# Side-chain replacements in a minibinder against a calponin-homology domain

The site on this calponin-homology (CH) domain-containing protein from Endopterygota posed a mixed chemical problem. Exposed nonpolar side chains lay among charged and polar ones, so a binder had to cover the former without leaving the latter short of water or partners.

Target sequence: MDKEAQEWIETVLEFKFPGGETYEDVLKDGQVLCRLINKLKPGSVAKINESGGQFKMMENLNNFQKALKEYGVADVDVFQTVDLWEKKDISNVTNTIFALGRA

Starting design, a helical minibinder of 90 residues: SRRKRELLEILEDLADVLERMAEQAETERARRDYESVVARMRAVLRNAERVSLQDVKEALGKVVEVAEKQAPGNSFNRLMAAILKRELAQ

Structure prediction before any mutation:
């Protein structure tokens, strides 16, 4: 499931995840996820934080989640920041990515 | 001090985030709460050389209070509050 989500993201963004990082670590700061939804619908996330501390990176995740809801992903399918940031439920993160792909 | 400097860096990073959260707040009460704490954080940052470690901790404590008022409605606020509580306990 995670591998399928990664391959889809890599195809949409025309980029490969670095070989030395885990799937969840690549996604953690929210930059890839924000780029993904912006590729599908330009302008979905107006600002992507590319530097700063942990709270600015968590803001990326928060903005991605808001953009998902506007894109039409049901609230129940949207992961919570803690699921990714503290690695509490990576399966939920992946399910959100699948939900985005079907919307 | 080293600890004061560390907390000031957190406070600076967080002020930008909370300012944007105030702009996006769904209620006037939430907006006012965020704006109030941002104003306090900016004042501490403007006076960084003169404020004590305790002054910085108090500003971050107000962030925890506002964040907890907005939880459970926002998992970002809940996680932010948990992280800040850990920092303040050190």
């Amino acid at each position: 499931m995670d591998k399928e989500a990664q391959e889809w993201i890599e195809t949409v963004l025309e980029f490969k995840f670095p070989g030395g990082e885990t799937y969840e670590d690549v996604l953690k700061d929210g930059q890839v996820l924000c780029r993904l939804i912006n590729k599908l619908k330009p302008g979905s996330v107006a600002k992507i934080n590319e530097s700063g501390g942990q709270f600015k990176m968590m803001e990326n995740l928060n903005n991605f989640q808001k953009a998902l809801k506007e894109y039409g992903v049901a609230d129940v399918d949207v992961f919570q920041t803690v699921d990714l940031w503290e690695k509490k439920d990576i399966s939920n993160v992946t399910n959100t990515i699948f939900a985005l792909g079907r919307a | 001090s080293r600890r004061k400097r560390e907390l000031l860096e957190i406070l600076e990073d967080l002020a930008d985030v909370l300012e944007r959260m105030a702009e996006q707040a769904e209620t006037e009460r939430a907006r006012r709460d965020y704006e109030s704490v941002v104003a306090r954080m900016r004042a501490v940052l403007r006076n960084a050389e003169r404020v004590s470690l305790q002054d910085v901790k108090e500003a971050l404590g107000k962030v925890v209070e506002v964040a907890e008022k907005q939880a459970p409605g926002n998992s970002f606020n809940r996680l932010m509050a948990a992280i800040l509580k850990r920092e303040l306990a050190q």

All structures and binding effects described here were computed, and none was measured. Each mutant was made from the current lead, the best design up to that point. Residues belong to the binder unless assigned to the target.

## 1. Ala43 to Glu, Ala82 to Lys

This mutant was predicted to be an improved binder and became the current lead. Lys82, in helix 4, formed a salt bridge with target Glu86 where alanine had made no lasting contact, while position 43 in helix 2 stayed off the interface. The bridge was the likelier cause, although neither replacement was tested alone.

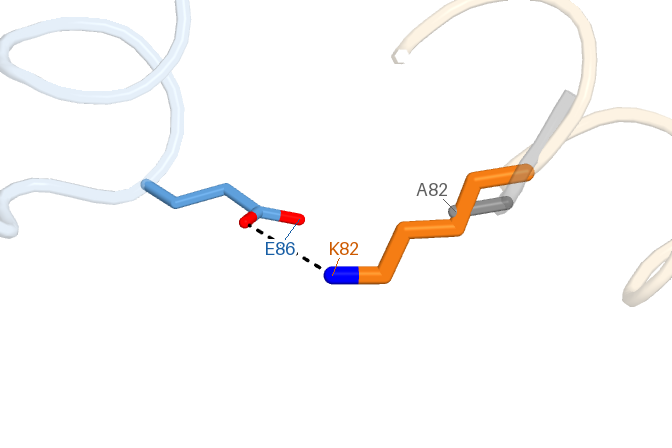
Ala82 to Lys beside target Glu86, with the old side chain gray, the new one orange and the target residue blue. Throughout, dashed lines are the polar contacts of just the one model drawn; a bond that most other predictions lack is treated as absent in the text.

## 2. Asp55 to Glu, Phe76 to Met

Built from the current lead, this mutant was the weaker binder in the prediction. Position 55, in helix 3, did not engage the target. Met76, in helix 4, met target Met58, Glu59 and Asn62 just as phenylalanine had, so its contacts did not explain the loss.

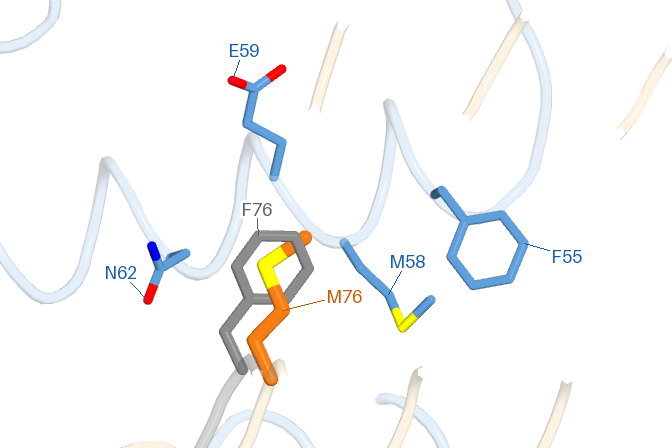
Phe76 to Met with target Phe55, Met58, Glu59 and Asn62.

## 3. Met80 to Tyr, Ile83 to Ala

Predicted binding was preserved under these helix 4 replacements, which were not kept. Tyr80 retained contact with target Phe55, reached target Met58 and hydrogen-bonded to the target backbone, while Ala83 lost touch with that methionine. Gain and loss may have cancelled.

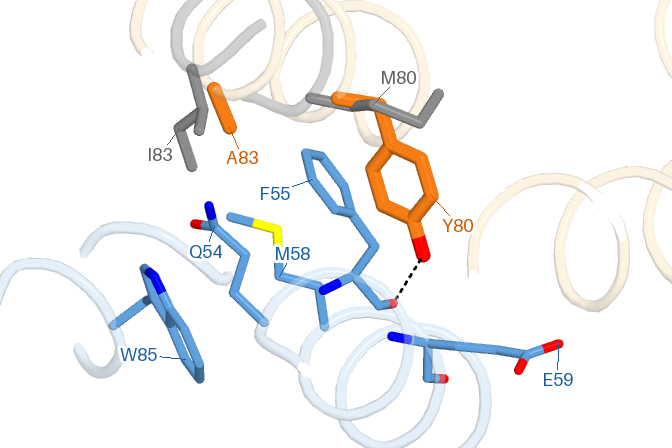
Met80 to Tyr and Ile83 to Ala with target Gln54, Phe55, Met58, Glu59 and Trp85.

## 4. Phe76 to Met

The single mutant behaved as a compromised binder in the model. Methionine again kept the ring's target partners, but a flexible chain perhaps fitted them less well. This replacement alone could account for mutant 2.

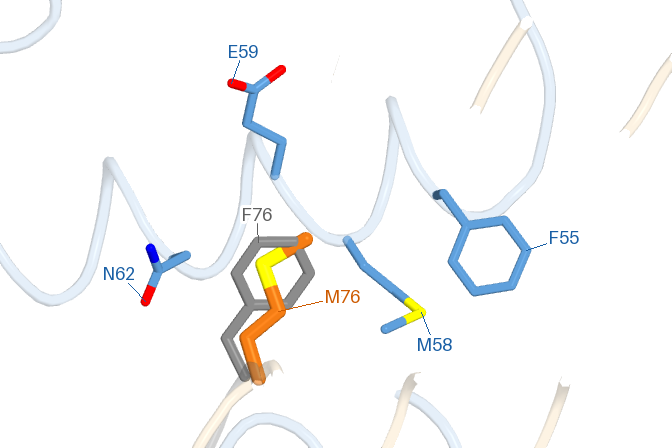
Phe76 to Met near target Phe55, Met58, Glu59 and Asn62.

## 5. Leu14 to Asp

Against the current lead, this mutant was predicted to be much the weaker binder. Leu14, in helix 1, had rested against target Phe55. Aspartate put a charge beside that ring, probably at a high cost in lost hydration, and the salt bridge from Asp13 to target Lys56 disappeared.

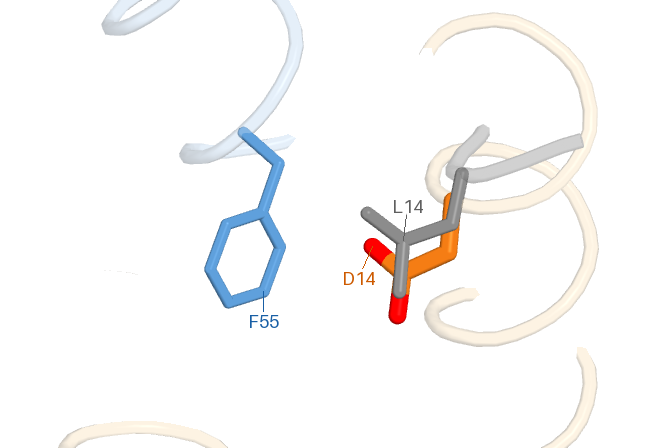
Leu14 to Asp beside target Phe55.

## 6. Phe76 to Ala, Leu79 to Ile

Computed binding was severely impaired. Ala76 no longer reached target Met58, Glu59 or Asn62, whereas Ile79 kept leucine's contacts with target Met58, Thr81, Val82 and Trp85. The vacated space, the β-branched isoleucine in helix 4, or both could have been responsible.

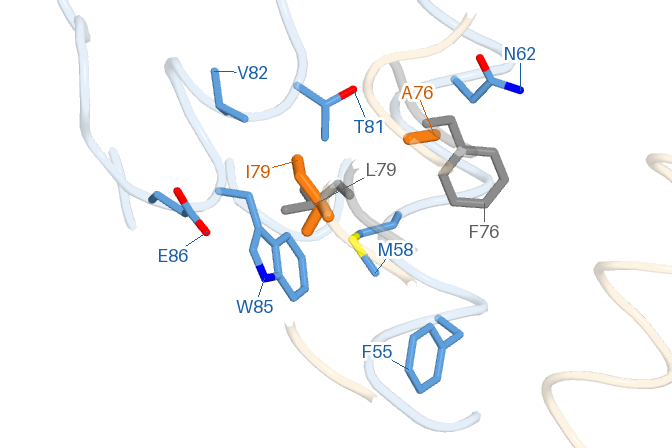
Phe76 to Ala and Leu79 to Ile with target residues including Met58, Asn62, Thr81, Val82 and Trp85.

## 7. Arg40 to Glu, Glu43 to Ala

This mutant was modelled as equivalent to the current lead, which stayed in place. Neither helix 2 position held a steady contact with the target, before or after. The tolerated loss of Glu43 supported the idea that Lys82 had driven the gain in mutant 1.

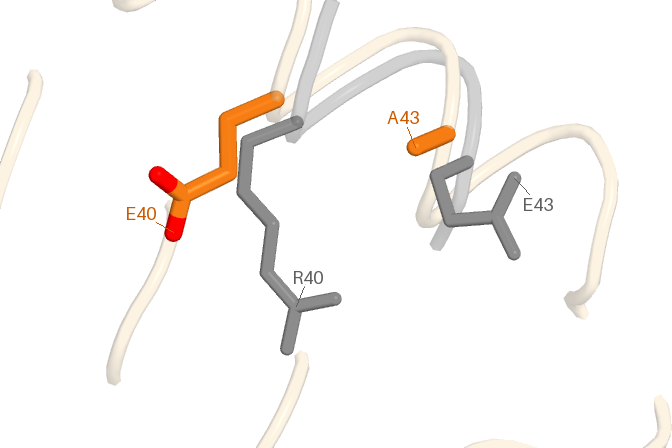
Arg40 to Glu and Glu43 to Ala, with no target residue near enough to draw.

## 8. Ile83 to Thr, Leu88 to Ile

This mutant was the stronger predicted binder, and both replacements passed into the current lead. Thr83 kept isoleucine's contacts with target Phe55 and Met58, and position 88 remained outside the interface. Further along helix 4, Ser75 gained contact with target Gln80 and hydrogen bonding to target Thr81, suggesting that the helix had settled differently.

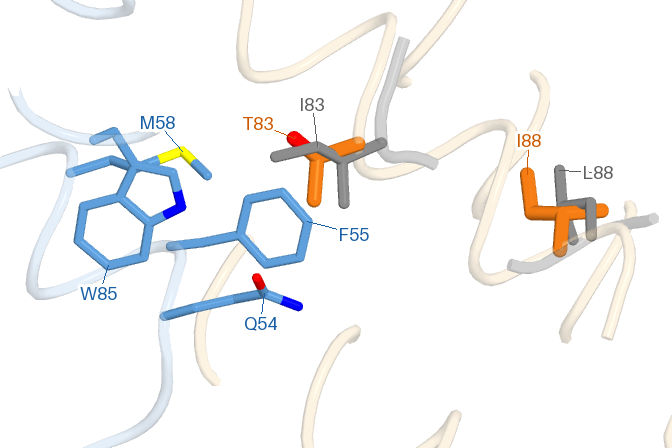
Ile83 to Thr and Leu88 to Ile with target Gln54, Phe55, Met58 and Trp85.

## 9. Asp13 to Tyr, Arg20 to Glu

Predicted binding was badly impaired, and the mutant could not be placed reliably on the target. In helix 1, Asp13 had paired with target Lys56, and Arg20 with target Glu59. Removing both salt bridges while setting acid against acid was a plausible cause.

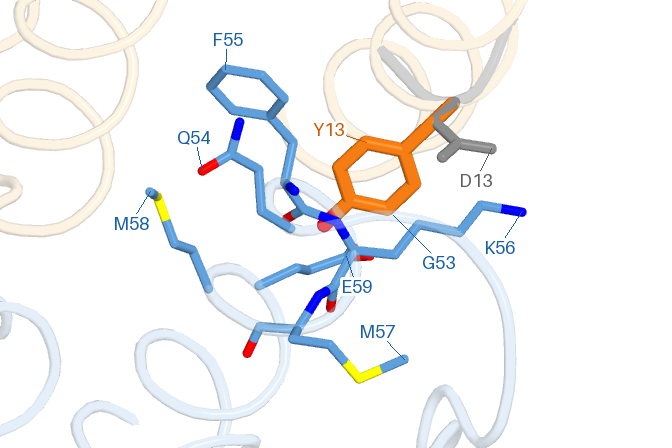
Asp13 to Tyr, laid onto the earlier design's pose, with target Gly53 through Glu59.

## 10. Val17 to Tyr, Leu79 to Phe

The model showed a heavily compromised binder. Val17 had fitted against target Lys56 and Glu59, but tyrosine only grazed the glutamate, and Asp13 lost its bridge to the lysine. Phe79 kept leucine's partners. Either ring may have been too bulky.

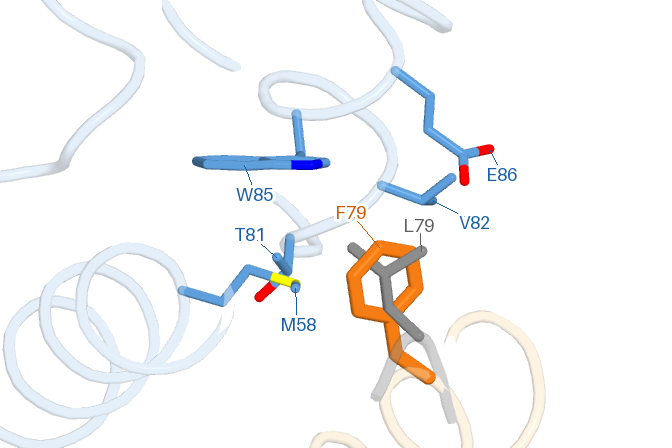
Leu79 to Phe with target Met58, Thr81, Val82, Trp85 and Glu86.

## 11. Phe76 to Thr, Leu84 to Trp

This mutant was predicted to bind far more weakly than the current lead. Thr76 gave up contact with target Glu59 but added side-chain hydrogen bonds to target Gln65 and Thr81. Trp84 lay against target Phe55, as the smaller leucine had. The contacts did not reveal which replacement did the harm.

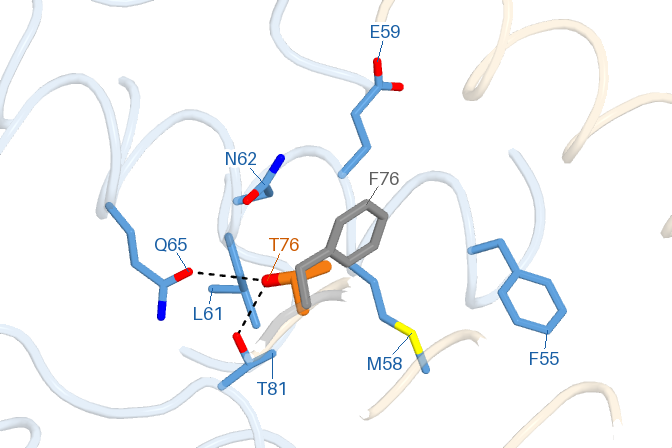
Phe76 to Thr with target residues including Met58, Asn62, Gln65 and Thr81.

## 12. Phe76 to Met, Thr83 to Ile

Modelled binding was greatly impaired. Position 76 lost its backbone hydrogen bond to target Thr81, and Ser75 lost a bond to the same residue, although Ile83 added contact with target Gln54. The drop exceeded that of mutant 4, hinting that Thr83 mattered, but the two came from different leads.

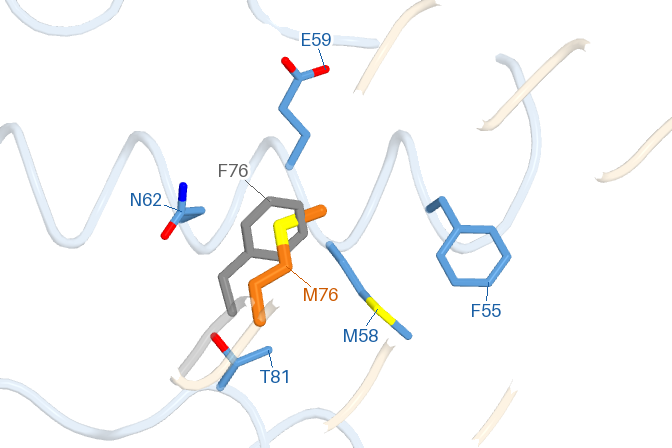
Phe76 to Met with target Phe55, Met58, Glu59, Asn62 and Thr81.

## 13. Phe76 to Ser

The mutant behaved as the current lead's equal in the prediction and was not kept. Serine traded the ring's packing for a hydrogen bond to target Asn62, and Ser75 switched its hydrogen bonding from target Thr81 to target Gln80. Polar contacts could apparently substitute for aromatic bulk here.

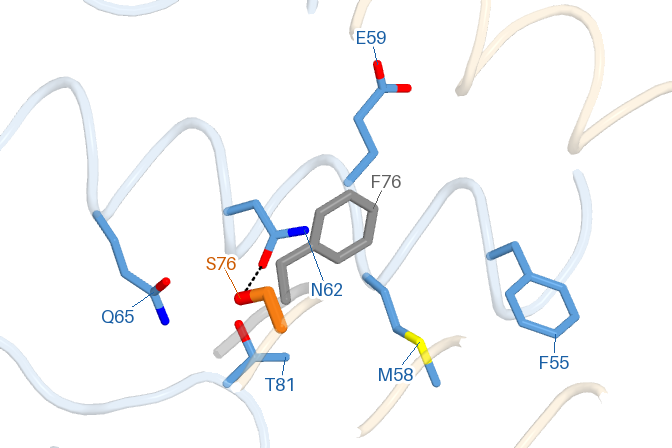
Phe76 to Ser with target residues including Met58, Asn62, Gln65 and Thr81.

## 14. Asp16 to Asn, Lys82 to Trp

Compared with the current lead, this was the weaker computed binder. Asn16 lost aspartate's salt bridge to target Lys56, and Trp82 merely brushed target Glu86, with which lysine had paired. The Asp13 bridge also went. Lost charge pairing probably explained the result, though each replacement's share was unknown.

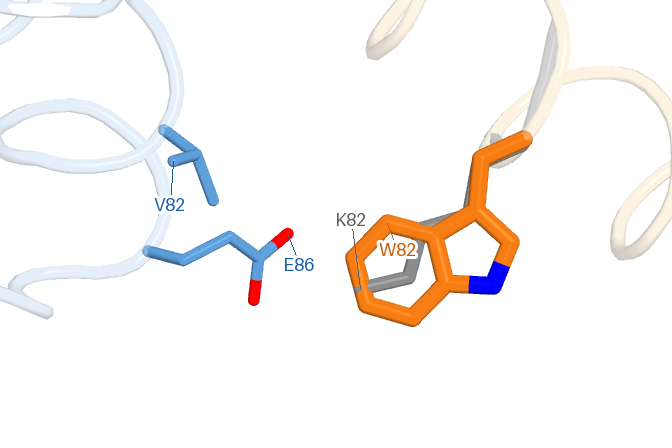
Lys82 to Trp with target Val82 and Glu86.

## 15. Arg20 to Asn

Expected binding was preserved, and the current lead was retained. Arginine had bridged to target Glu59 while lying near the like charges of target Lys47 and Lys56. Asparagine hydrogen-bonded to the glutamate instead, so relief from repulsion may have offset the lost attraction.

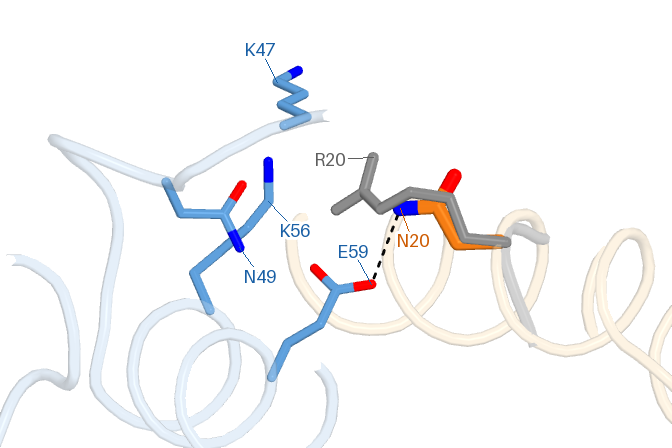
Arg20 to Asn with target Lys47, Asn49, Lys56 and Glu59.

## 16. Phe76 to Thr

This mutant behaved as an improved binder in the model and became the current lead. Threonine retained contact with target Met58 and Asn62 while its hydroxyl bonded to target Gln65 and Thr81, and loop residue Asn74 gained a hydrogen bond to target Asn62. It seemed to combine the packing of phenylalanine with the polarity of serine. The result also pointed to Trp84 as the liability in mutant 11.

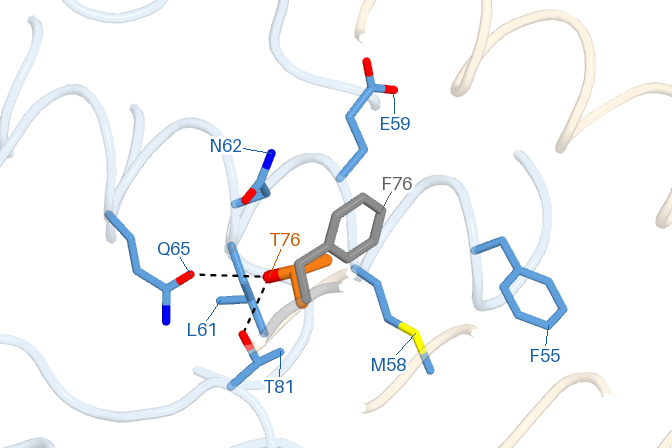
Phe76 to Thr among target residues including Met58, Asn62, Gln65 and Thr81.

## 17. Val17 to Lys, Leu79 to Phe

This mutant was by far the weaker predicted binder, with no dependable bound arrangement. Lysine may have been repelled by target Lys56, which valine had touched. Phe79 was shared with mutant 10, however, so crowding at that position could also explain both losses.

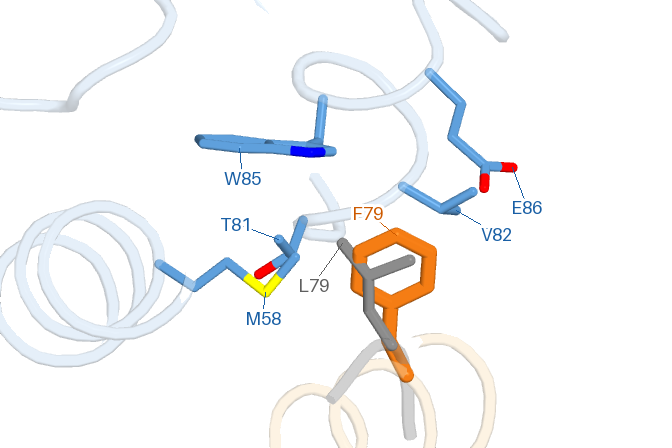
Leu79 to Phe near target Met58, Thr81, Val82, Trp85 and Glu86.

## The final design and the target's preferences

Mutant 16 was the best overall and was predicted to bind far better than the starting design, with a confidently modelled interface. It carried Ala43 to Glu, Phe76 to Thr, Ala82 to Lys, Ile83 to Thr and Leu88 to Ile.

Final sequence: SRRKRELLEILEDLADVLERMAEQAETERARRDYESVVARMREVLRNAERVSLQDVKEALGKVVEVAEKQAPGNSTNRLMAKTLKREIAQ

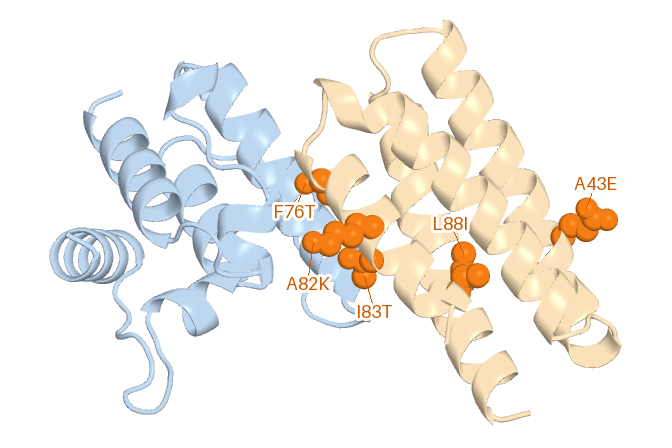
The final complex, with the target pale blue, the binder pale orange and side chains that differ from the start as orange spheres.

The predictions favored a largely nonpolar center built from helices 1 and 4. Ile10, Leu14, Met80 and Leu84 surrounded target Phe55, with Thr83 alongside, and Leu79 covered target Met58, Val82 and Trp85. At position 76 they preferred threonine, which could both pack and hydrogen-bond. Around the center they favored complementary charges, with Asp13 and Asp16 facing target Lys56 and Lys82 facing target Glu86, while position 20 accepted a neutral polar side chain.

They disfavored an acid at position 14, methionine at 76 and, by inference, tryptophan at 84. Paired replacements also argued, less specifically, against removing the flanking salt bridges or enlarging the side chains at 17 and 79.